Antibody Fv designs against Complexin-2

The starting design is a 225-residue antibody Fv modelled on Complexin-2, with VH over a hydrophobic patch on the target's helices and VL mostly meeting charged residues and backbone.

Starting design: VH: QITLKESGPTLVKPTQTLTLTCTFSGFASSTKLSVDSWIRQPPGKALEWLASIFFDDNKFYNPSLKSRLTVTKDTSKNQVVLTMTNMDPVDTATYYCARLGLGNRYYWGQGTLVTVSS VL: DIQMTQSPSSLSTSVGDRVTITCRASQDIQFYLAWYQQKPGKAPKLLIYDADILESGVASRFSGSGSGTDFTFTISSLQPEDVATYFCQQTRRRPRTFGQGTKLEIK

Complexin-2 target: MSNVRFDELELMLMAMFEQPTLKETIQMLTEVQPLVAEDAEMAALVQQTIPKMQQLNEQQFKGLELEWYRPEETEGKNVK

The two are predicted to dock like this:
């Protein structure tokens, strides 16, 4: 059982860059790190999230249910 | 000092569209990483979540109200705007905006009472 | 939607007493629960998030516990300024849902 807890911003970040596995998702976030270096808040969020993800196994990662932190498909649902 | 301020009409007629603006003050300059939400509270009743807008511009709406709601964000003005169409007397409530920032810091505005007269 | 059931609906007790309020979720929400204080005419104030983490600047007499479906909010020694309505909010699933509240008064 993991003691690691993620806040909503961390879960949103993970959902935005989610890959089929935990390992691939960590790798994706690692590749994003230099791309956001100039944004101090985003850089801090990525930097604090990666080590926390490294404490998970795949079952714990799937248990986060990251789909709840992504929007539903948006075909024709927006208001002009 | 960090503040959120709701602004807009306090009285709306049935069928009209309500537009409310939340203005954020006192946050570090260029603070963009947040989840901003609108929540309402009818007099004497529980809070009801309406919508959220995320830092990446993804939007989430309460399914029971989704067809009536639009949330948008203007980062240049530090504002988040809620639009709610086809107002009805049952929509009379105090409307709050709230922001979740880094470190699980959650901020609420003071609220604005919107009355929908029949 | 996840229903949040609070008890008691109101509570009257004395300064210095220990106060306990409970919240039950209709589904497993793990630790994704917050506790708020609301005084008349004021915005809600977050006290506890993630079931048991005290918000910055909140007095240490407030605490939370529980996981899954059953949660407890405690004031270890009631103070006069603690007169308010207290309610929980689940943050596991959308729509976010709130308890109906517990009105706390002093005898």

Numbering is sequential along each chain. VH covers target Leu9, Met12, Met16, Met42 and Leu45, while VL forms salt bridges with target Arg5, Glu8 and Glu65. All structures and outcomes here come from comparing computed predictions, and none is measured. Each design modifies the incumbent, the best so far, and only improvements carry forward.

The first swap is VH F54D, replacing a CDR-H2 ring that rests on target Met12. The predicted result is an improvement, and this design becomes the incumbent. Asp54 still touches Met12, although VL Arg94 loses its salt bridge to target Glu8. A smaller residue may fit better, but the contacts do not explain the gain.

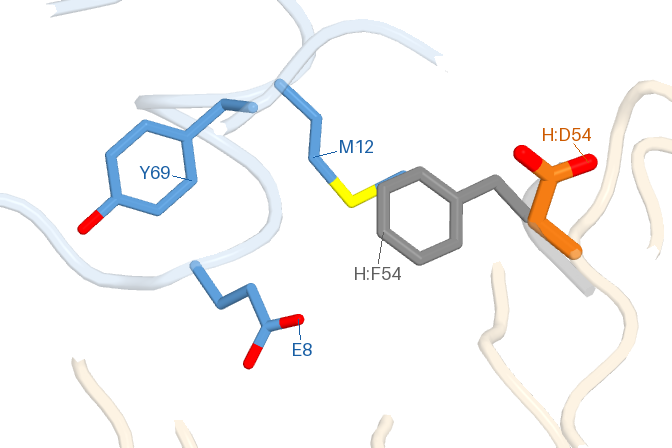
VH F54D, with the old side chain gray, the new one orange, and target Glu8, Met12 and Tyr69 blue. In every panel, a dashed line is a polar contact in that particular model; the text counts only contacts that most of the models share.

VH D54Y replaces that aspartate beside target Met12 with tyrosine. For this swap, predicted binding worsens. Tyr54 keeps the Met12 contact and hydrogen bonds to target Glu8, so the ring's bulk may cost more than the bond returns.

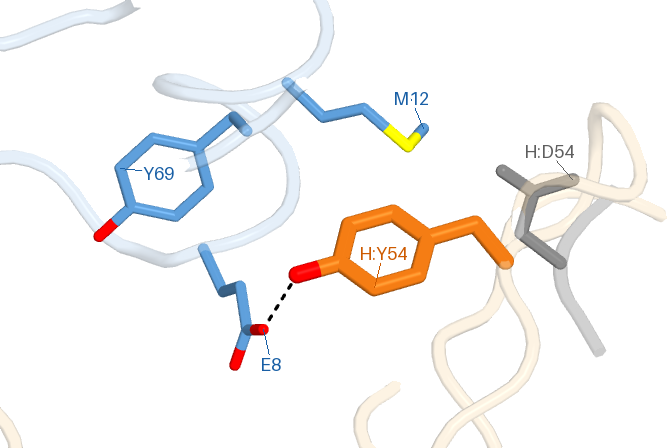
VH D54Y with target Glu8, Met12 and Tyr69.

VH K32T changes a CDR-H1 lysine whose backbone hydrogen bonds to target Glu41. Modelled binding with K32T improves, and the swap is kept. Thr32 retains that bond and also touches and hydrogen bonds to target Asp39, probably because its short side chain holds a hydroxyl near the carboxylate.

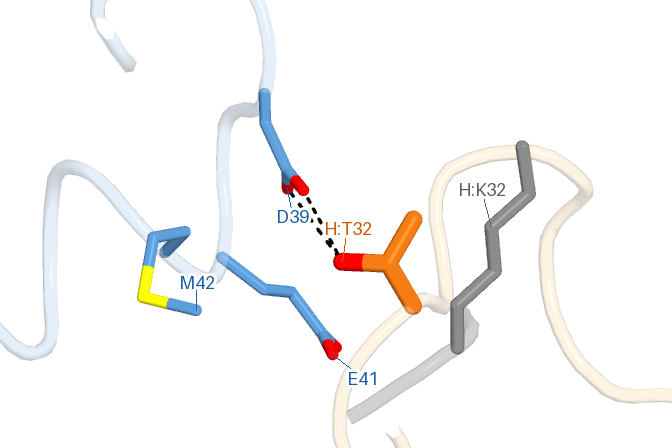
VH K32T with target Asp39, Glu41 and Met42.

The next design pairs VH S34T, at a serine with no consistent target contact, with VL F31Y, at a ring lying against target Arg5. This variant is predicted to engage the target more strongly than the incumbent, and replaces it. Thr34 likewise has no lasting contact, while Tyr31 keeps Arg5 and hydrogen bonds to the backbone of target Phe6. VL Arg92 also gains a bond to target Tyr69. The tyrosine hydroxyl is a plausible cause, but neither swap is tested alone.

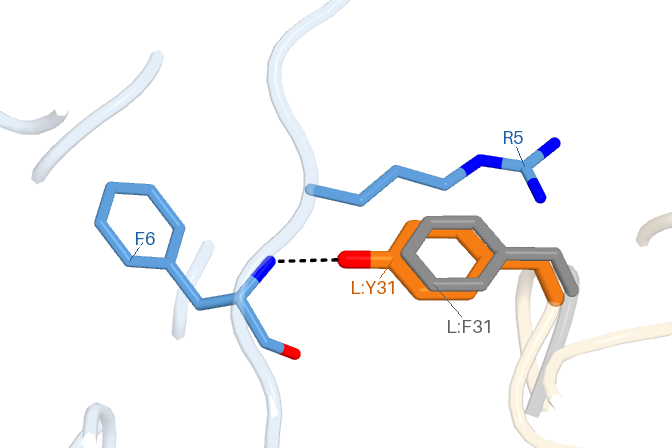
VL F31Y with target Arg5 and Phe6.

VH L33V shortens a leucine that lies against target Glu41, Met42 and Leu45 and bonds to Glu41 through its backbone. In summary, the predicted change is neutral. Val33 trades Leu45 for target Leu9 and keeps the rest, so one hydrophobic contact may offset the other.

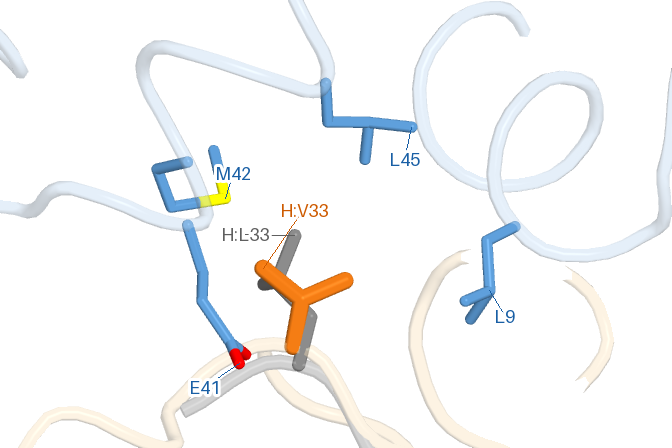
VH L33V with target Leu9, Glu41, Met42 and Leu45.

VH D54Y is now made on the updated incumbent, where Asp54 still touches target Met12. The computed consequence is that binding worsens. Tyr54 again bonds to target Glu8, while VL Arg94 loses its bond to the backbone of target Arg70. The repeat suggests that a large ring suits this position poorly.

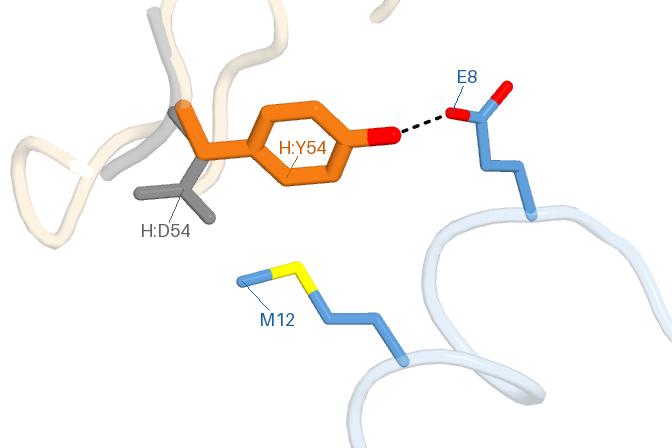
VH D54Y with target Glu8 and Met12.

VH D56N removes the charge from a residue that only grazes target Met16. Predicted binding with D56N holds. Asn56 is just as peripheral, which may be why the charge matters little.

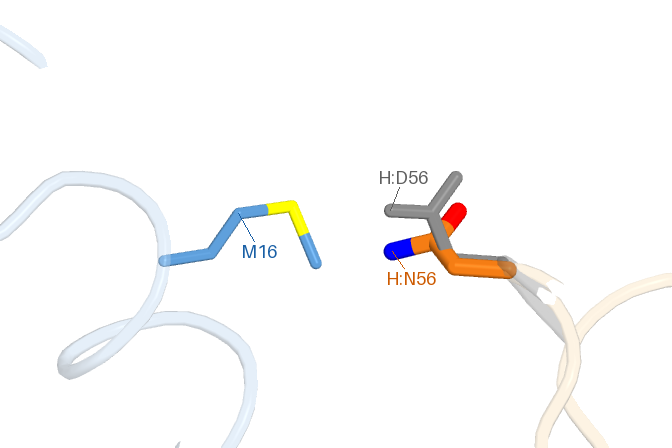
VH D56N with target Met16.

VH L33V and VH D56N are then combined, altering the leucine on target Glu41, Met42 and Leu45 and the aspartate near target Met16. The variant is expected to engage the target about as strongly as the incumbent. Val33 again exchanges Leu45 for target Leu9 and Asn56 settles against Met16, but VL Arg92 loses its bond to target Tyr69. Gains and losses appear to cancel.

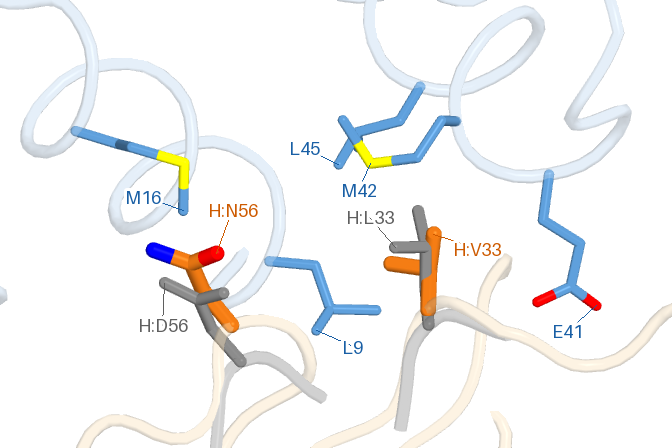
VH L33V and D56N with target Leu9, Met16, Glu41, Met42 and Leu45.

VL Q30R and VL R94Y change a glutamine skimming target Gly63 and an arginine bonded to the backbone of target Trp68 and Arg70. The pair is a predicted setback. Arg30 only brushes the target, and Tyr94 gives up those backbone bonds for a hydrogen bond to target Glu8. That exchange may be the cost, though the swaps are not separated.

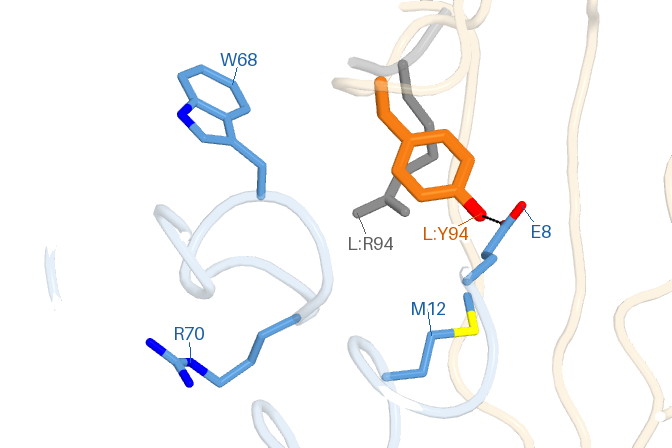
VL R94Y with target Glu8, Met12, Trp68 and Arg70.

VH T32K and VH L33V replace the threonine bonded to target Asp39 and the leucine reaching target Leu45. With these swaps, modelled binding worsens. Lys32 forms a salt bridge with Asp39, and Val33 shifts to target Leu9. Since L33V alone is neutral, lysine is the likely cause: a flexible, exposed ion pair may be worth less than threonine's compact hydrogen bond.

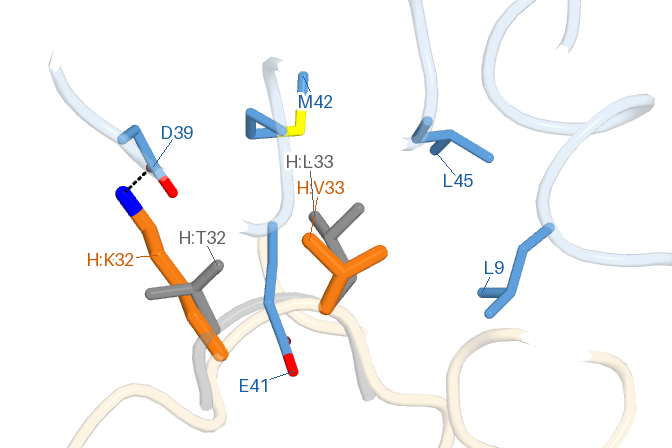
VH T32K and L33V with target Leu9, Asp39, Glu41, Met42 and Leu45.

VH F55W enlarges the ring nestled among target Leu9, Met12 and Met16. Binding with F55W is predicted to hold. Trp55 keeps those partners and reaches target Met42 as well, so the patch seems to accept a larger aromatic without rewarding it.

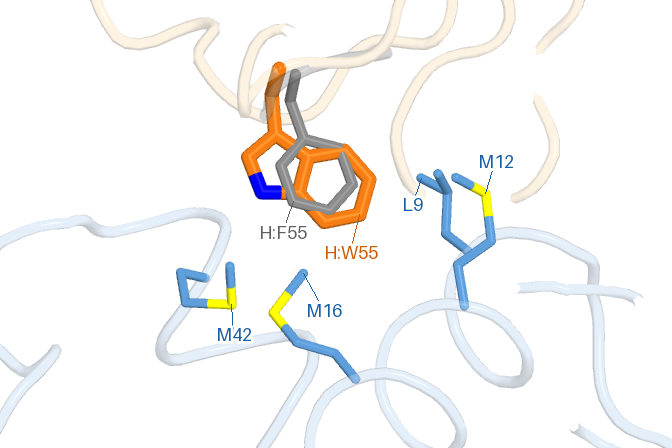
VH F55W with target Leu9, Met12, Met16 and Met42.

VH F55I puts a branched aliphatic side chain in place of the same ring on target Leu9, Met12 and Met16. This variant is predicted to engage the target far less strongly than the incumbent. Ile55 makes no lasting contact, and VH Thr32 loses target Asp39 and Glu41. Hydrophobicity alone seems insufficient, and an aromatic ring's reach may also help seat neighbouring CDR-H1.

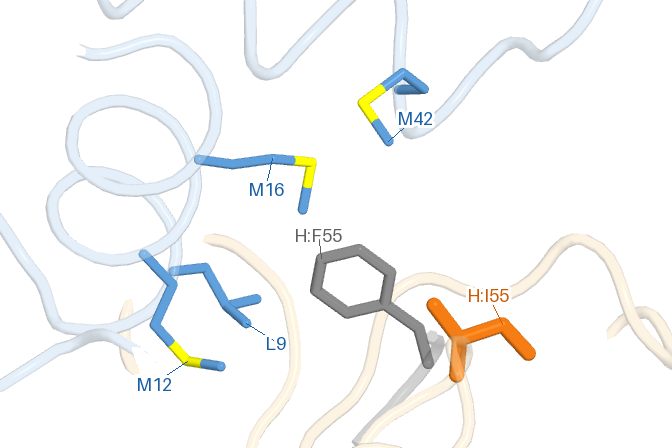
VH F55I with target Leu9, Met12, Met16 and Met42.

VH F60H alters a ring leaning on target Pro71. The computed change is neutral. His60 lies against target Glu72 instead, suggesting that this edge of the interface accommodates either ring.

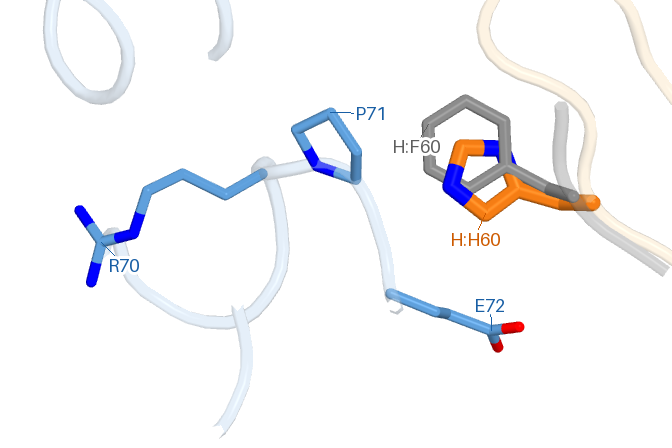
VH F60H with target Arg70, Pro71 and Glu72.

VH T31R comes with VL R92I. The threonine scarcely meets target Glu41, while the arginine forms a salt bridge with target Glu65 and bonds to target Tyr69 and the Leu64 backbone. For this pair, predicted binding worsens. Arg31 rests on Glu41, Ile92 has only a backbone bond to Tyr69, and VH Thr32 loses target Asp39. Losing the polar network of Arg92 is a likely cost, but either swap could contribute.

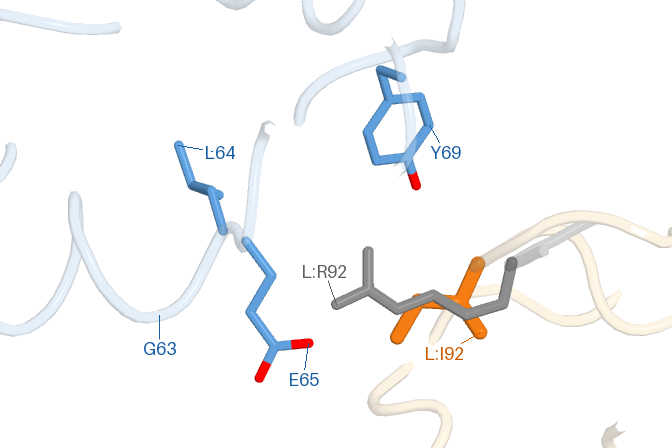
VL R92I with target Gly63, Leu64, Glu65 and Tyr69.

VL D50Y and VL R94A replace an aspartate whose backbone bonds to target Arg5 and the arginine holding the backbone of target Trp68 and Arg70. Computed binding with these swaps worsens. Tyr50 keeps its bond and adds contacts along target Phe6, Asp7 and Glu8, but Ala94 has no stable partner. The loss at position 94 may outweigh those additions, although neither swap is isolated.

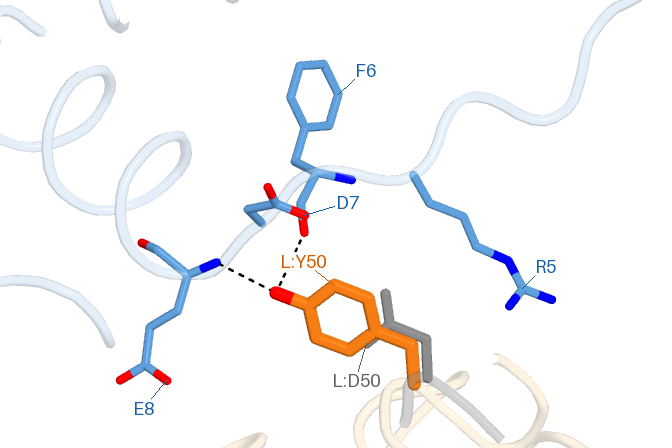
VL D50Y with target Arg5, Phe6, Asp7 and Glu8.

VH L33H introduces a polar ring where leucine meets target Glu41, Met42 and Leu45. The variant is expected to engage the target far less strongly than the incumbent. His33 keeps the backbone bond to Glu41, but its side chain rests only on Met42, and VH Thr32 sits less snugly on target Asp39. Since valine is tolerated, this site probably needs an aliphatic side chain.

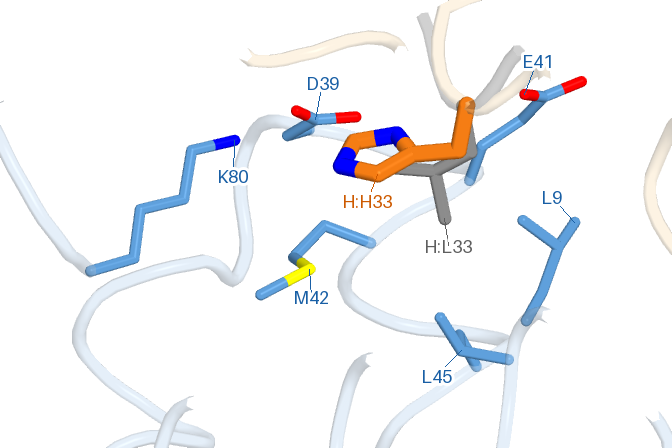
VH L33H with target Leu9, Asp39, Glu41, Met42, Leu45 and Lys80.

VL R96H replaces an arginine that forms a salt bridge with target Glu8. The prediction is a neutral change. His96 hardly reaches Glu8, so the bridge apparently contributes little overall.

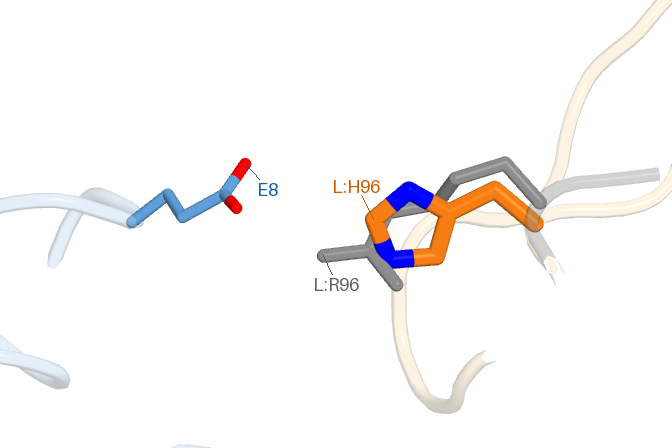
VL R96H with target Glu8.

The best design overall carries VH K32T, S34T and F54D with VL F31Y. It is predicted to bind far better than the start, and its interface is modelled with confidence.

Final design: VH: QITLKESGPTLVKPTQTLTLTCTFSGFASSTTLTVDSWIRQPPGKALEWLASIDFDDNKFYNPSLKSRLTVTKDTSKNQVVLTMTNMDPVDTATYYCARLGLGNRYYWGQGTLVTVSS VL: DIQMTQSPSSLSTSVGDRVTITCRASQDIQYYLAWYQQKPGKAPKLLIYDADILESGVASRFSGSGSGTDFTFTISSLQPEDVATYFCQQTRRRPRTFGQGTKLEIK

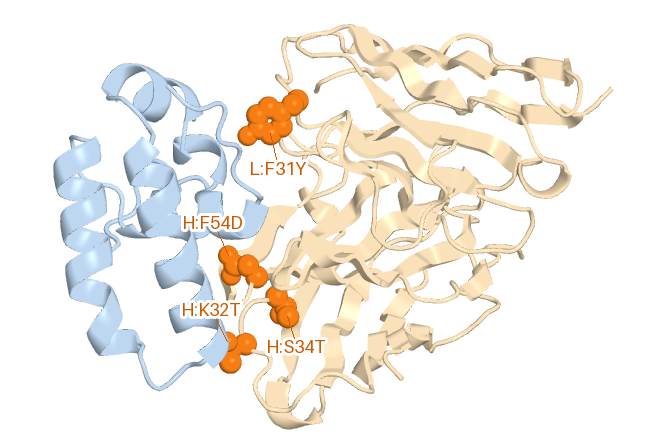
The final complex, with the target pale blue, the binder pale orange, and side chains that differ from the start as orange spheres.

Against Complexin-2, the predictions favor a hydrophobic centre with well-placed polar contacts around it. The centre calls for an aromatic at VH 55, phenylalanine or tryptophan, over target Leu9, Met12 and Met16, and leucine or valine at VH 33 against target Met42. Nearby, they favor threonine at VH 32 for target Asp39 and a compact aspartate at VH 54. On evidence from paired swaps only, they also favor tyrosine at VL 31 by target Arg5 and Phe6, and arginines at VL 92 and 94 along the target stretch from Leu64 to Arg70. VH 56, VH 60 and VL 96 tolerate the swaps tried.

The predictions argue most strongly against isoleucine at VH 55 and histidine at VH 33, and also against a bulky ring at VH 54 or lysine at VH 32. An added hydrogen bond or salt bridge is not by itself a reason to expect tighter binding.